Side-chain edits to a minibinder against an Arf-GAP domain-containing protein

The site on this Arf-GAP domain-containing protein posed a problem of mixed chemistry. Its aromatic and aliphatic side chains lay among acidic and basic ones, so a binder had to cover nonpolar surface while accommodating charges of both signs. All structures and binding effects reported here were computed, and none was measured.

Target sequence: MSDYKQLLLEIQKRPGNRLCFDCSAPNPQWASVSYGIFICLNCSGVHRSFGVHISFVRSISMDKWFDDQIKKMDFGGNEKAKEFFEAQPDYSSNMTTHQKYHSRFATAYRQKVG

Starting binder, a 75-residue helical design: PSIREYLLQYEEYDRRYLAIVIRLLALRAAGEGSDEELERLYEESREYRELADETYYAIKSSADPAYFEEYFRNQ

Here is the predicted structure of the unmutated complex.
């Protein structure tokens, strides 16, 4: 229980996880457990606006973390999420964040992570 | 309560939590706030986080993912 924070920080050292998944801002302090991704404060606000059923946001430093949440971050990561999204035939680099996270492939990825 | 009522409840608790967290971050960045004030704000943030988490797990335990997504498509 008390060492989940340390595990999360180790996961955050992996390639891609030191930059916000959505805007590349350095040293993201928030995460979406739903996609196993690390995001900055501003992008976390955008994710919160989607509803917790679309994106479940937690603070890396301020929130309690549970084993199942750590496992999702361990399974996922920004690099893996990026590879999945960009491989999808209906993905476009021009998609808004709203379009991206309400897409067929985002729904599929949420289920894969969960 | 309905799933819609739970989602609104989650959003309210999460909003209150975030407002306190932003205040704490601002005070820390400015080097302001007594130890007592910072501790009180932290404790209040934990209360709202616990309420939000309790609400989230109630939602998660009561909803089929397919039904849950279908419900929101019809909003």
């Amino acid at each position: 229980m008390s060492d989940y924070k340390q595990l999360l920080l180790e996961i955050q050292k992996r390639p891609g996880n030191r930059l916000c998944f959505d805007c590349s801002a350095p040293n993201p302090q928030w995460a979406s457990v739903s996609y196993g991704i690390f995001i900055c404060l501003n992008c976390s606000g955008v994710h919160r606006s989607f509803g917790v059923h679309i994106s479940f946001v937690r603070s890396i430093s301020m929130d309690k973390w549970f084993d199942d949440q750590i496992k999702k971050m361990d399974f996922g990561g920004n690099e893996k999420a990026k590879e999945f999204f960009e491989a999808q035939p209906d993905y476009s680099s021009n998609m808004t964040t709203h379009q991206k996270y309400h897409s067929r492939f985002a729904t599929a990825y949420r289920q894969k992570v969960g | 309560p309905s799933i819609r009522e739970y989602l609104l409840q989650y959003e309210e608790y999460d909003r209150r939590y975030l407002a306190i967290v932003i205040r704490l971050l601002a005070l820390r960045a400015a080097g302001e706030g007594s130890d007592e004030e910072l501790e009180r704000l932290y404790e209040e943030s934990r209360e709202y986080r616990e309420l939000a988490d309790e609400t989230y797990y109630a939602i998660k335990s009561s909803a089929d993912p397919a039904y849950f997504e279908e419900y929101f498509r019809n909003q």

In the starting model, binder helix 1 lay against target W30, R48, V52, M62 and D63. Helix 2 reached target residues including F56, R58, M62, D63 and Q69, and helix 3 met target H53 and R110. Each variant was made from the running best, initially the starting design, and compared with it. Edits always refer to the binder.

(1) With F68I, predicted binding went up. In helix 3, the phenylalanine had rested against target H53, and the smaller, branched isoleucine did the same. That contact evidently did not require an aromatic ring, although the contacts did not explain the gain. F68I was carried forward.

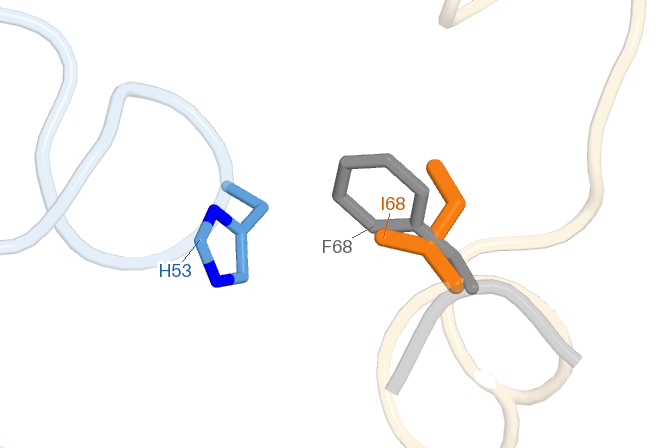
F68I beside target H53, with the old side chain in gray, the new one in orange and target residues in blue. Dashes in these pictures mark polar contacts in a single prediction; the description keeps to bonds found in a majority of the models.

(2) Carrying Y17S+V21W, the binder was predicted to be much weaker than the running best. In helix 1, Y17 had lain against target W30 and hydrogen-bonded to target D63, while V21 touched target W30 and M62. The variant could not be placed reliably on the target. Serine may have left a gap and tryptophan may have crowded its neighbors, but the effects were not separated.

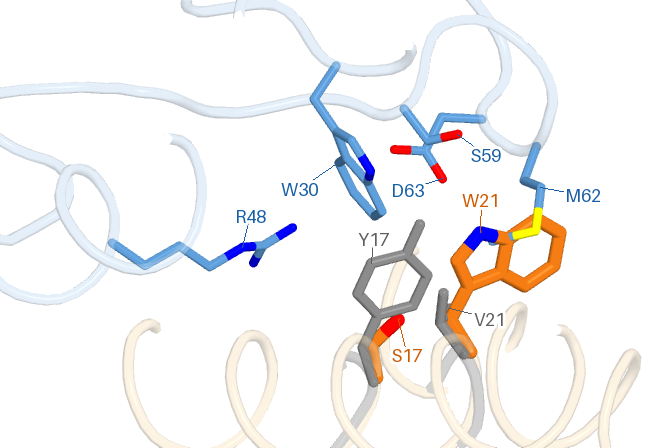
Y17S+V21W laid onto the earlier design's pose, near target W30, M62 and D63.

(3) Relative to the running best, D53W+Y56F seemed in the model to strongly disfavor complex formation. In helix 2, D53 had formed a salt bridge with target R58, and Y56 had covered target V52 and F56. No dependable binding mode emerged. Tryptophan replaced a complementary charge with bulk, whereas phenylalanine removed only a hydroxyl, yet either could have contributed.

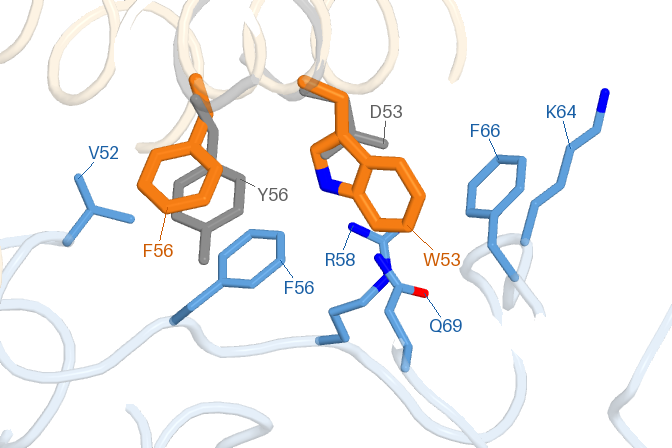
D53W+Y56F laid onto the earlier design's pose, near target V52, F56 and R58.

(4) Variant Y10V behaved in the prediction as a severely compromised binder. The helix 1 tyrosine had spanned target V52 and F56, and with valine the position of the binder became uncertain. Valine was also hydrophobic, but probably too short to cover this patch.

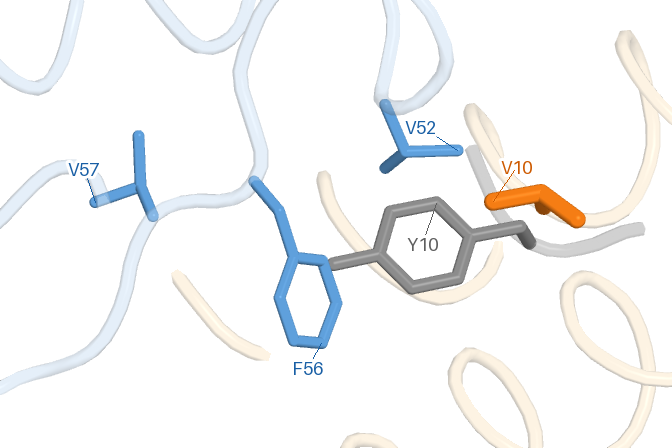
Y10V with target V52, F56 and V57.

(5) R46V was expected to render the binder far less potent at binding the target. From helix 2, R46 had hydrogen-bonded to the backbone of target M62 and formed a salt bridge with target D63. The variant yielded no trustworthy complex, plausibly because a short, nonpolar side chain could supply neither interaction.

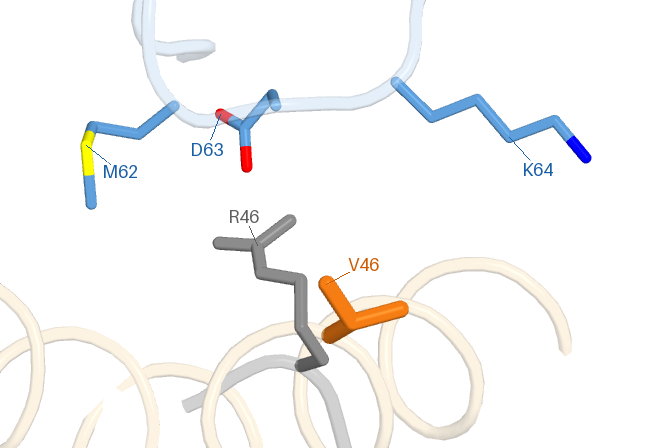
R46V with target M62, D63 and K64.

(6) With R49Y+F72M in place, the modelled binder fell far short of the running best. R49 in helix 2 had touched target D63 while lying near the like charges of target R48 and R58, and F72 in helix 3 had contacted target H53. Removing the positive charge might have eased repulsion, but the variant found no reliable placement, and the loss could not be assigned to either edit.

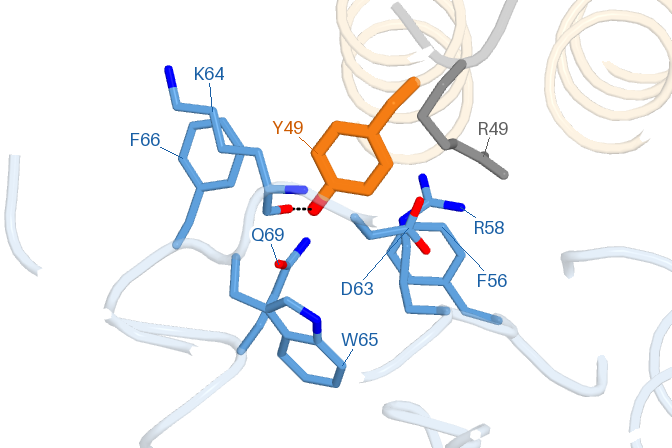
R49Y with target residues including F56, R58 and D63.

(7) For Y17F+Y57E, predicted binding dropped sharply, and the arrangement of the complex was left unresolved. Phenylalanine retained a ring of the kind that had met target W30, but lacked the hydroxyl for bonding to target D63. In helix 2, glutamate replaced a tyrosine that had hydrogen-bonded to target Q69, bringing negative charge toward target D68. Either change could have been costly.

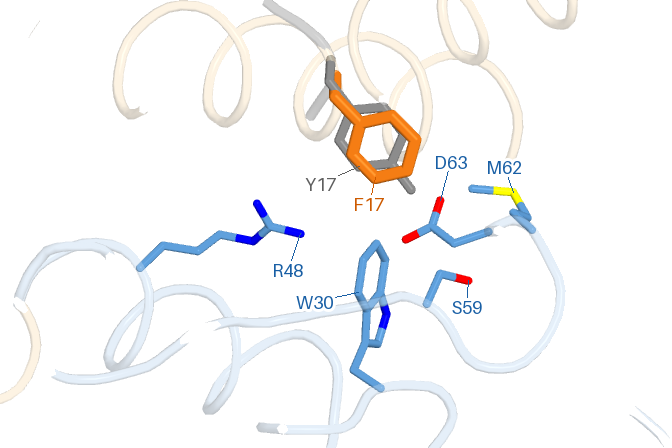
Y17F laid onto the earlier design's pose, near target W30 and D63.

(8) Carrying D14A+R46E, the binder was computed to be far weaker than the running best. Helix 1 D14 had paired with target R48, and R46 with target D63 and the M62 backbone. No credible complex was obtained. Alanine could not form a salt bridge, and glutamate would be expected to repel target D63, but their separate costs remained unknown.

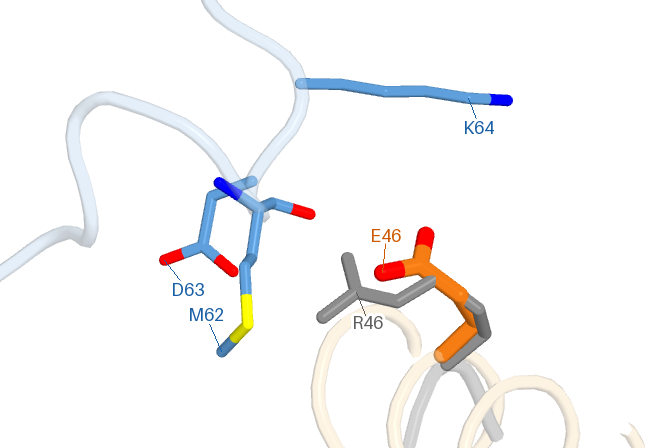
R46E laid onto the earlier design's pose, near target M62, D63 and K64.

(9) Relative to the running best, Y56D+E69D was predicted to disfavor complex formation by a wide margin. Y56 had lain over target V52 and F56, and helix 3 E69 had formed a salt bridge with target R110. The model settled on no clear binding mode. Aspartate was chemically ill suited to the nonpolar patch, and at position 69 it shortened the reach of the charge, though neither edit was tested alone.

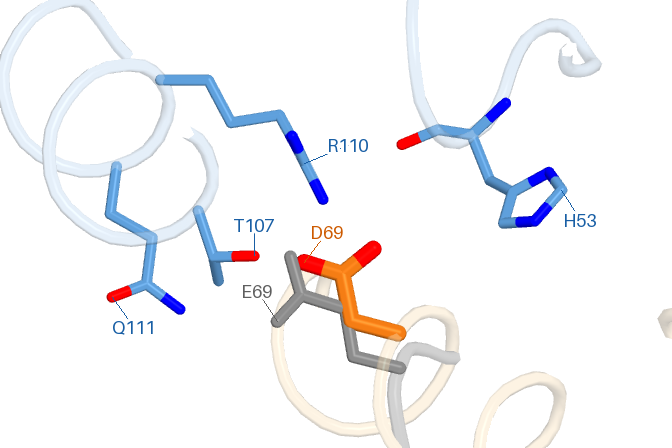
E69D with target H53, T107, R110 and Q111.

(10) Variant R46Q behaved as an improved binder in the prediction. Glutamine preserved the hydrogen bond to the target M62 backbone and exchanged the salt bridge with target D63 for a hydrogen bond. Binder Y17 also settled against target D63, and binder Y42 gained a hydrogen bond to the M62 backbone. Together with R46V, this suggested that position 46 needed hydrogen-bond donation more than charge. R46Q was carried forward.

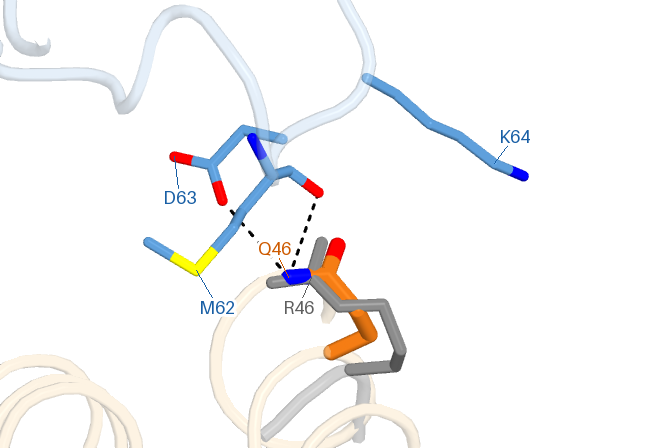
R46Q with target M62, D63 and K64.

(11) Y42H was expected to leave the binder about as potent at binding the target as the running best. In helix 2, histidine reproduced both the tyrosine's contact with target M62 and its hydrogen bond to that residue's backbone. A smaller polar ring apparently sufficed, but the edit was not adopted at this point.

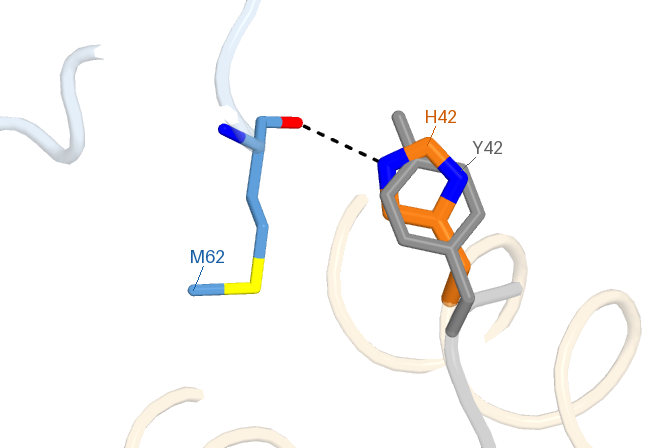
Y42H beside target M62.

(12) With Y42D in place, the binder was predicted to underperform the running best badly. The tyrosine had engaged target M62 through both close contact and a backbone hydrogen bond, whereas the variant had no well-defined placement. Unlike tyrosine and histidine, aspartate offered no ring and normally no hydrogen-bond donor, which may account for the difference.

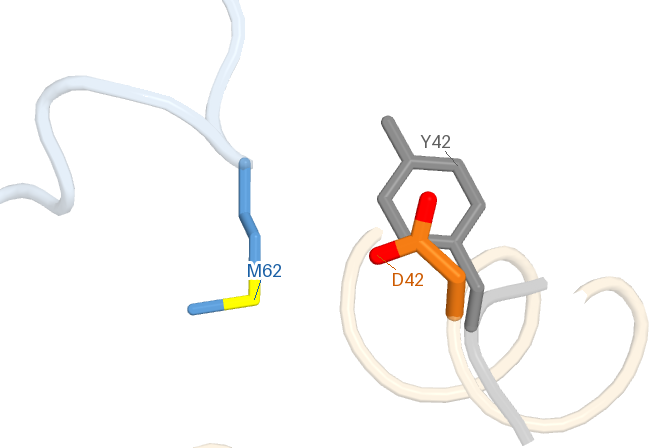
Y42D laid onto the earlier design's pose, near target M62.

(13) With Y57A, predicted binding went down steeply. The tyrosine's hydrogen bond to target Q69 disappeared, and alanine made no persistent contact. Binder Y56 also lost its contact with target F56, Y17 no longer lay against target D63, and binder K60 moved away from the like-charged target K72. These wider changes suggested that Y57 helped seat the whole binder.

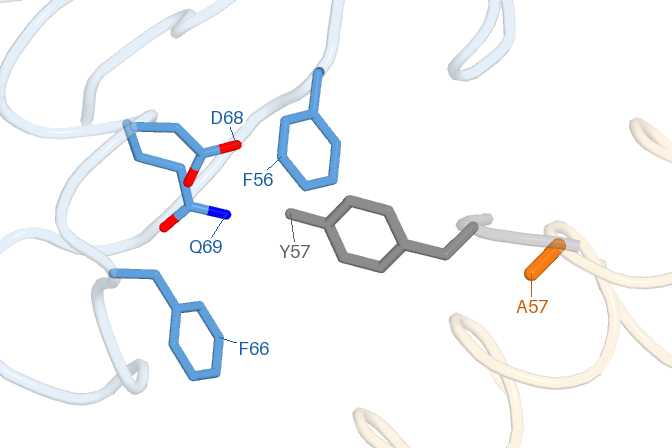
Y57A with target F56, F66, D68 and Q69.

(14) Carrying L18K, the binder was modelled as much weaker than the running best. The helix 1 leucine had rested against target R48, and with lysine no convincing complex formed. Leucine could cover the arginine's hydrocarbon stem without an electrostatic penalty, whereas lysine probably brought two positive charges together.

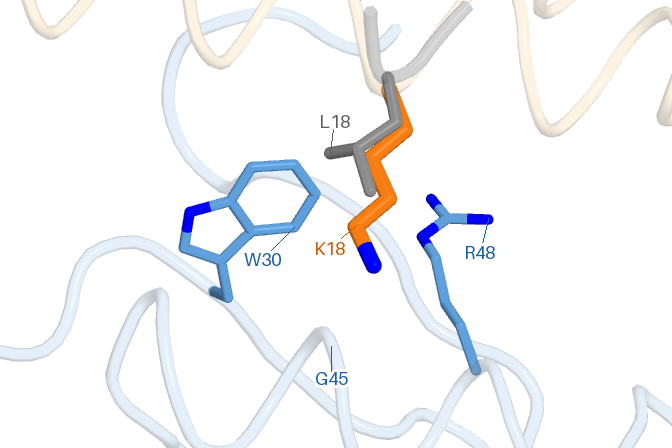
L18K with target W30, G45 and R48.

(15) Relative to the running best, Y42H+F72R seemed in the model to favor complex formation. H42 kept the hydrogen bond to the target M62 backbone, though not the tyrosine's nonpolar contact. F72 had touched target G51 and H53, but R72 had no lasting partner. Binder L7 now met target H53 and binder Y71 met target F66, while binder E69 lost its salt bridge to target R110 and binder E70 approached the like-charged target D68. Because Y42H alone had been neutral, the gain probably arose from F72R or from the combination, perhaps through repositioning of helix 3. Both edits were carried forward.

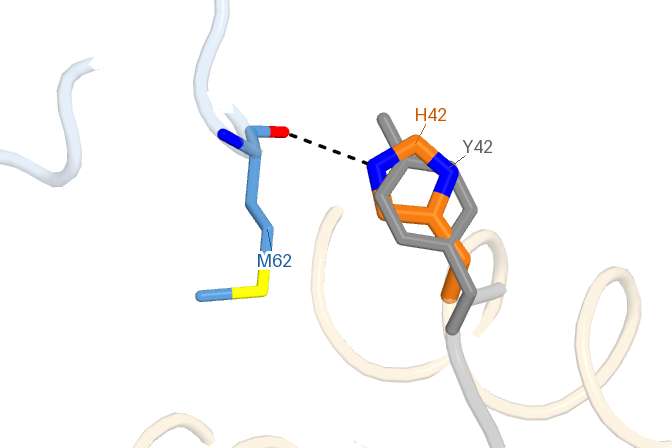
Y42H beside target M62.

(16) Variant Y10M behaved in the prediction as a greatly compromised binder. Methionine still reached target V52 but no longer touched target F56. Binder L7 lost target H53 and Y17 lost target W30, although binder L25 gained target L41. As with Y10V, hydrophobicity alone appeared insufficient, and the broad, rigid ring may have held helix 1 in position.

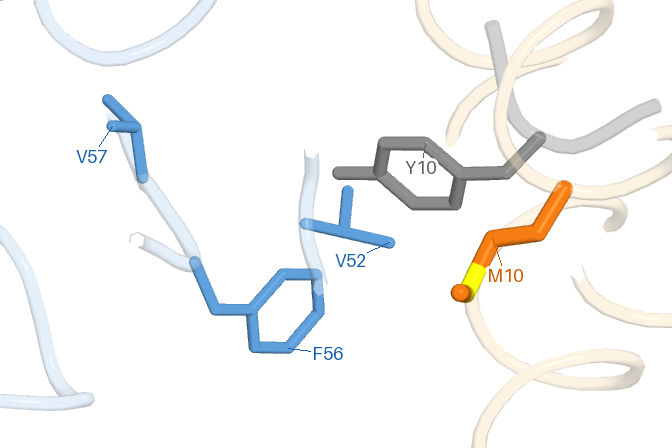
Y10M with target V52, F56 and V57.

(17) R49K was expected to make the binder far less potent at binding the target. Like arginine, lysine touched target D63 and lay near target R48 and R58, and it added a salt bridge to D63. Binder Y57 gained contact with target F66, and the backbone of binder N74 bonded to target K64. However, binder H42 lost its hydrogen bond to the target M62 backbone. That loss may have mattered, but the contacts did not readily explain so large a decline.

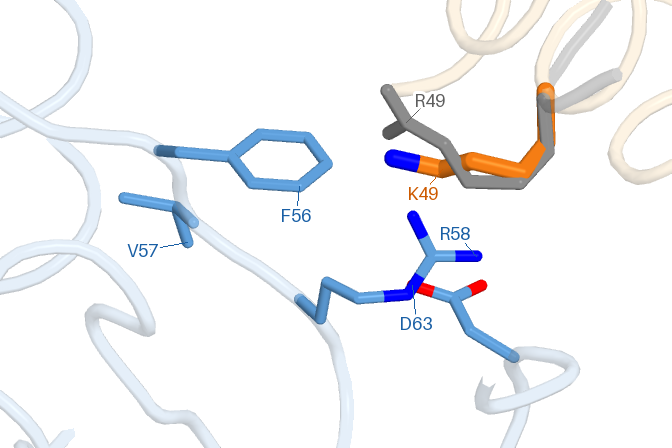
R49K with target F56, V57, R58 and D63.

(18) With I68H in place, the binder was predicted to outbind the running best. By this stage the isoleucine had no consistent target contact, and histidine made none either. Elsewhere, binder R73 formed a salt bridge with target D68, while binder Y57 lost a hydrogen bond to the same residue. The benefit was therefore probably indirect, possibly an adjustment of helix 3. I68H was retained.

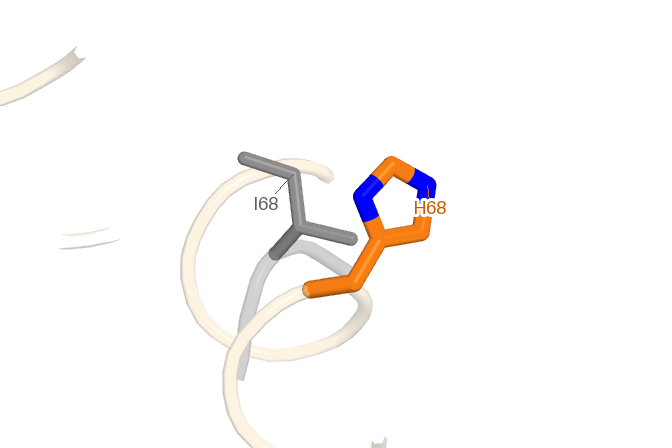
I68H, with no target residue close enough to be drawn.

Variant 18 was the best design overall. It differed from the start by Y42H+R46Q+F68H+F72R, was predicted to bind far better, and had a confidently modelled interface.

Final sequence: PSIREYLLQYEEYDRRYLAIVIRLLALRAAGEGSDEELERLHEESQEYRELADETYYAIKSSADPAYHEEYRRNQ

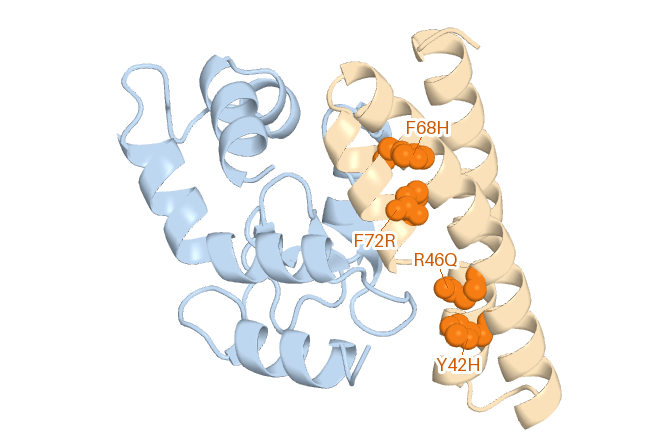
The final complex, with the target in pale blue, the binder in pale orange and side chains that differ from the start as orange spheres.

The predictions favored an interface carried by helices 1 and 2. Single edits supported a large aromatic residue at binder position 10 over target V52, an uncharged leucine at 18 against target R48, arginine rather than lysine at 49 beside target D63, and tyrosine at 57 toward target Q69. At the target M62–D63 loop, they favored a hydrogen-bonding ring, tyrosine or histidine, at binder position 42 and a long polar donor at 46, where glutamine surpassed arginine.

The best model also retained binder D14 and D53 opposite target R48 and R58, binder Y17 and V21 on target W30, and binder Y56 on target V52 and F56. These were edited only in pairs, so their individual importance remained uncertain. Helix 3 was more adaptable, accepting polar residues at 68 and 72 that did not themselves hold the target. The predictions argued against replacing the tyrosines at 10 and 57 with smaller or nonaromatic side chains, placing valine at 46 or an acid at 42, and setting a lysine against target R48.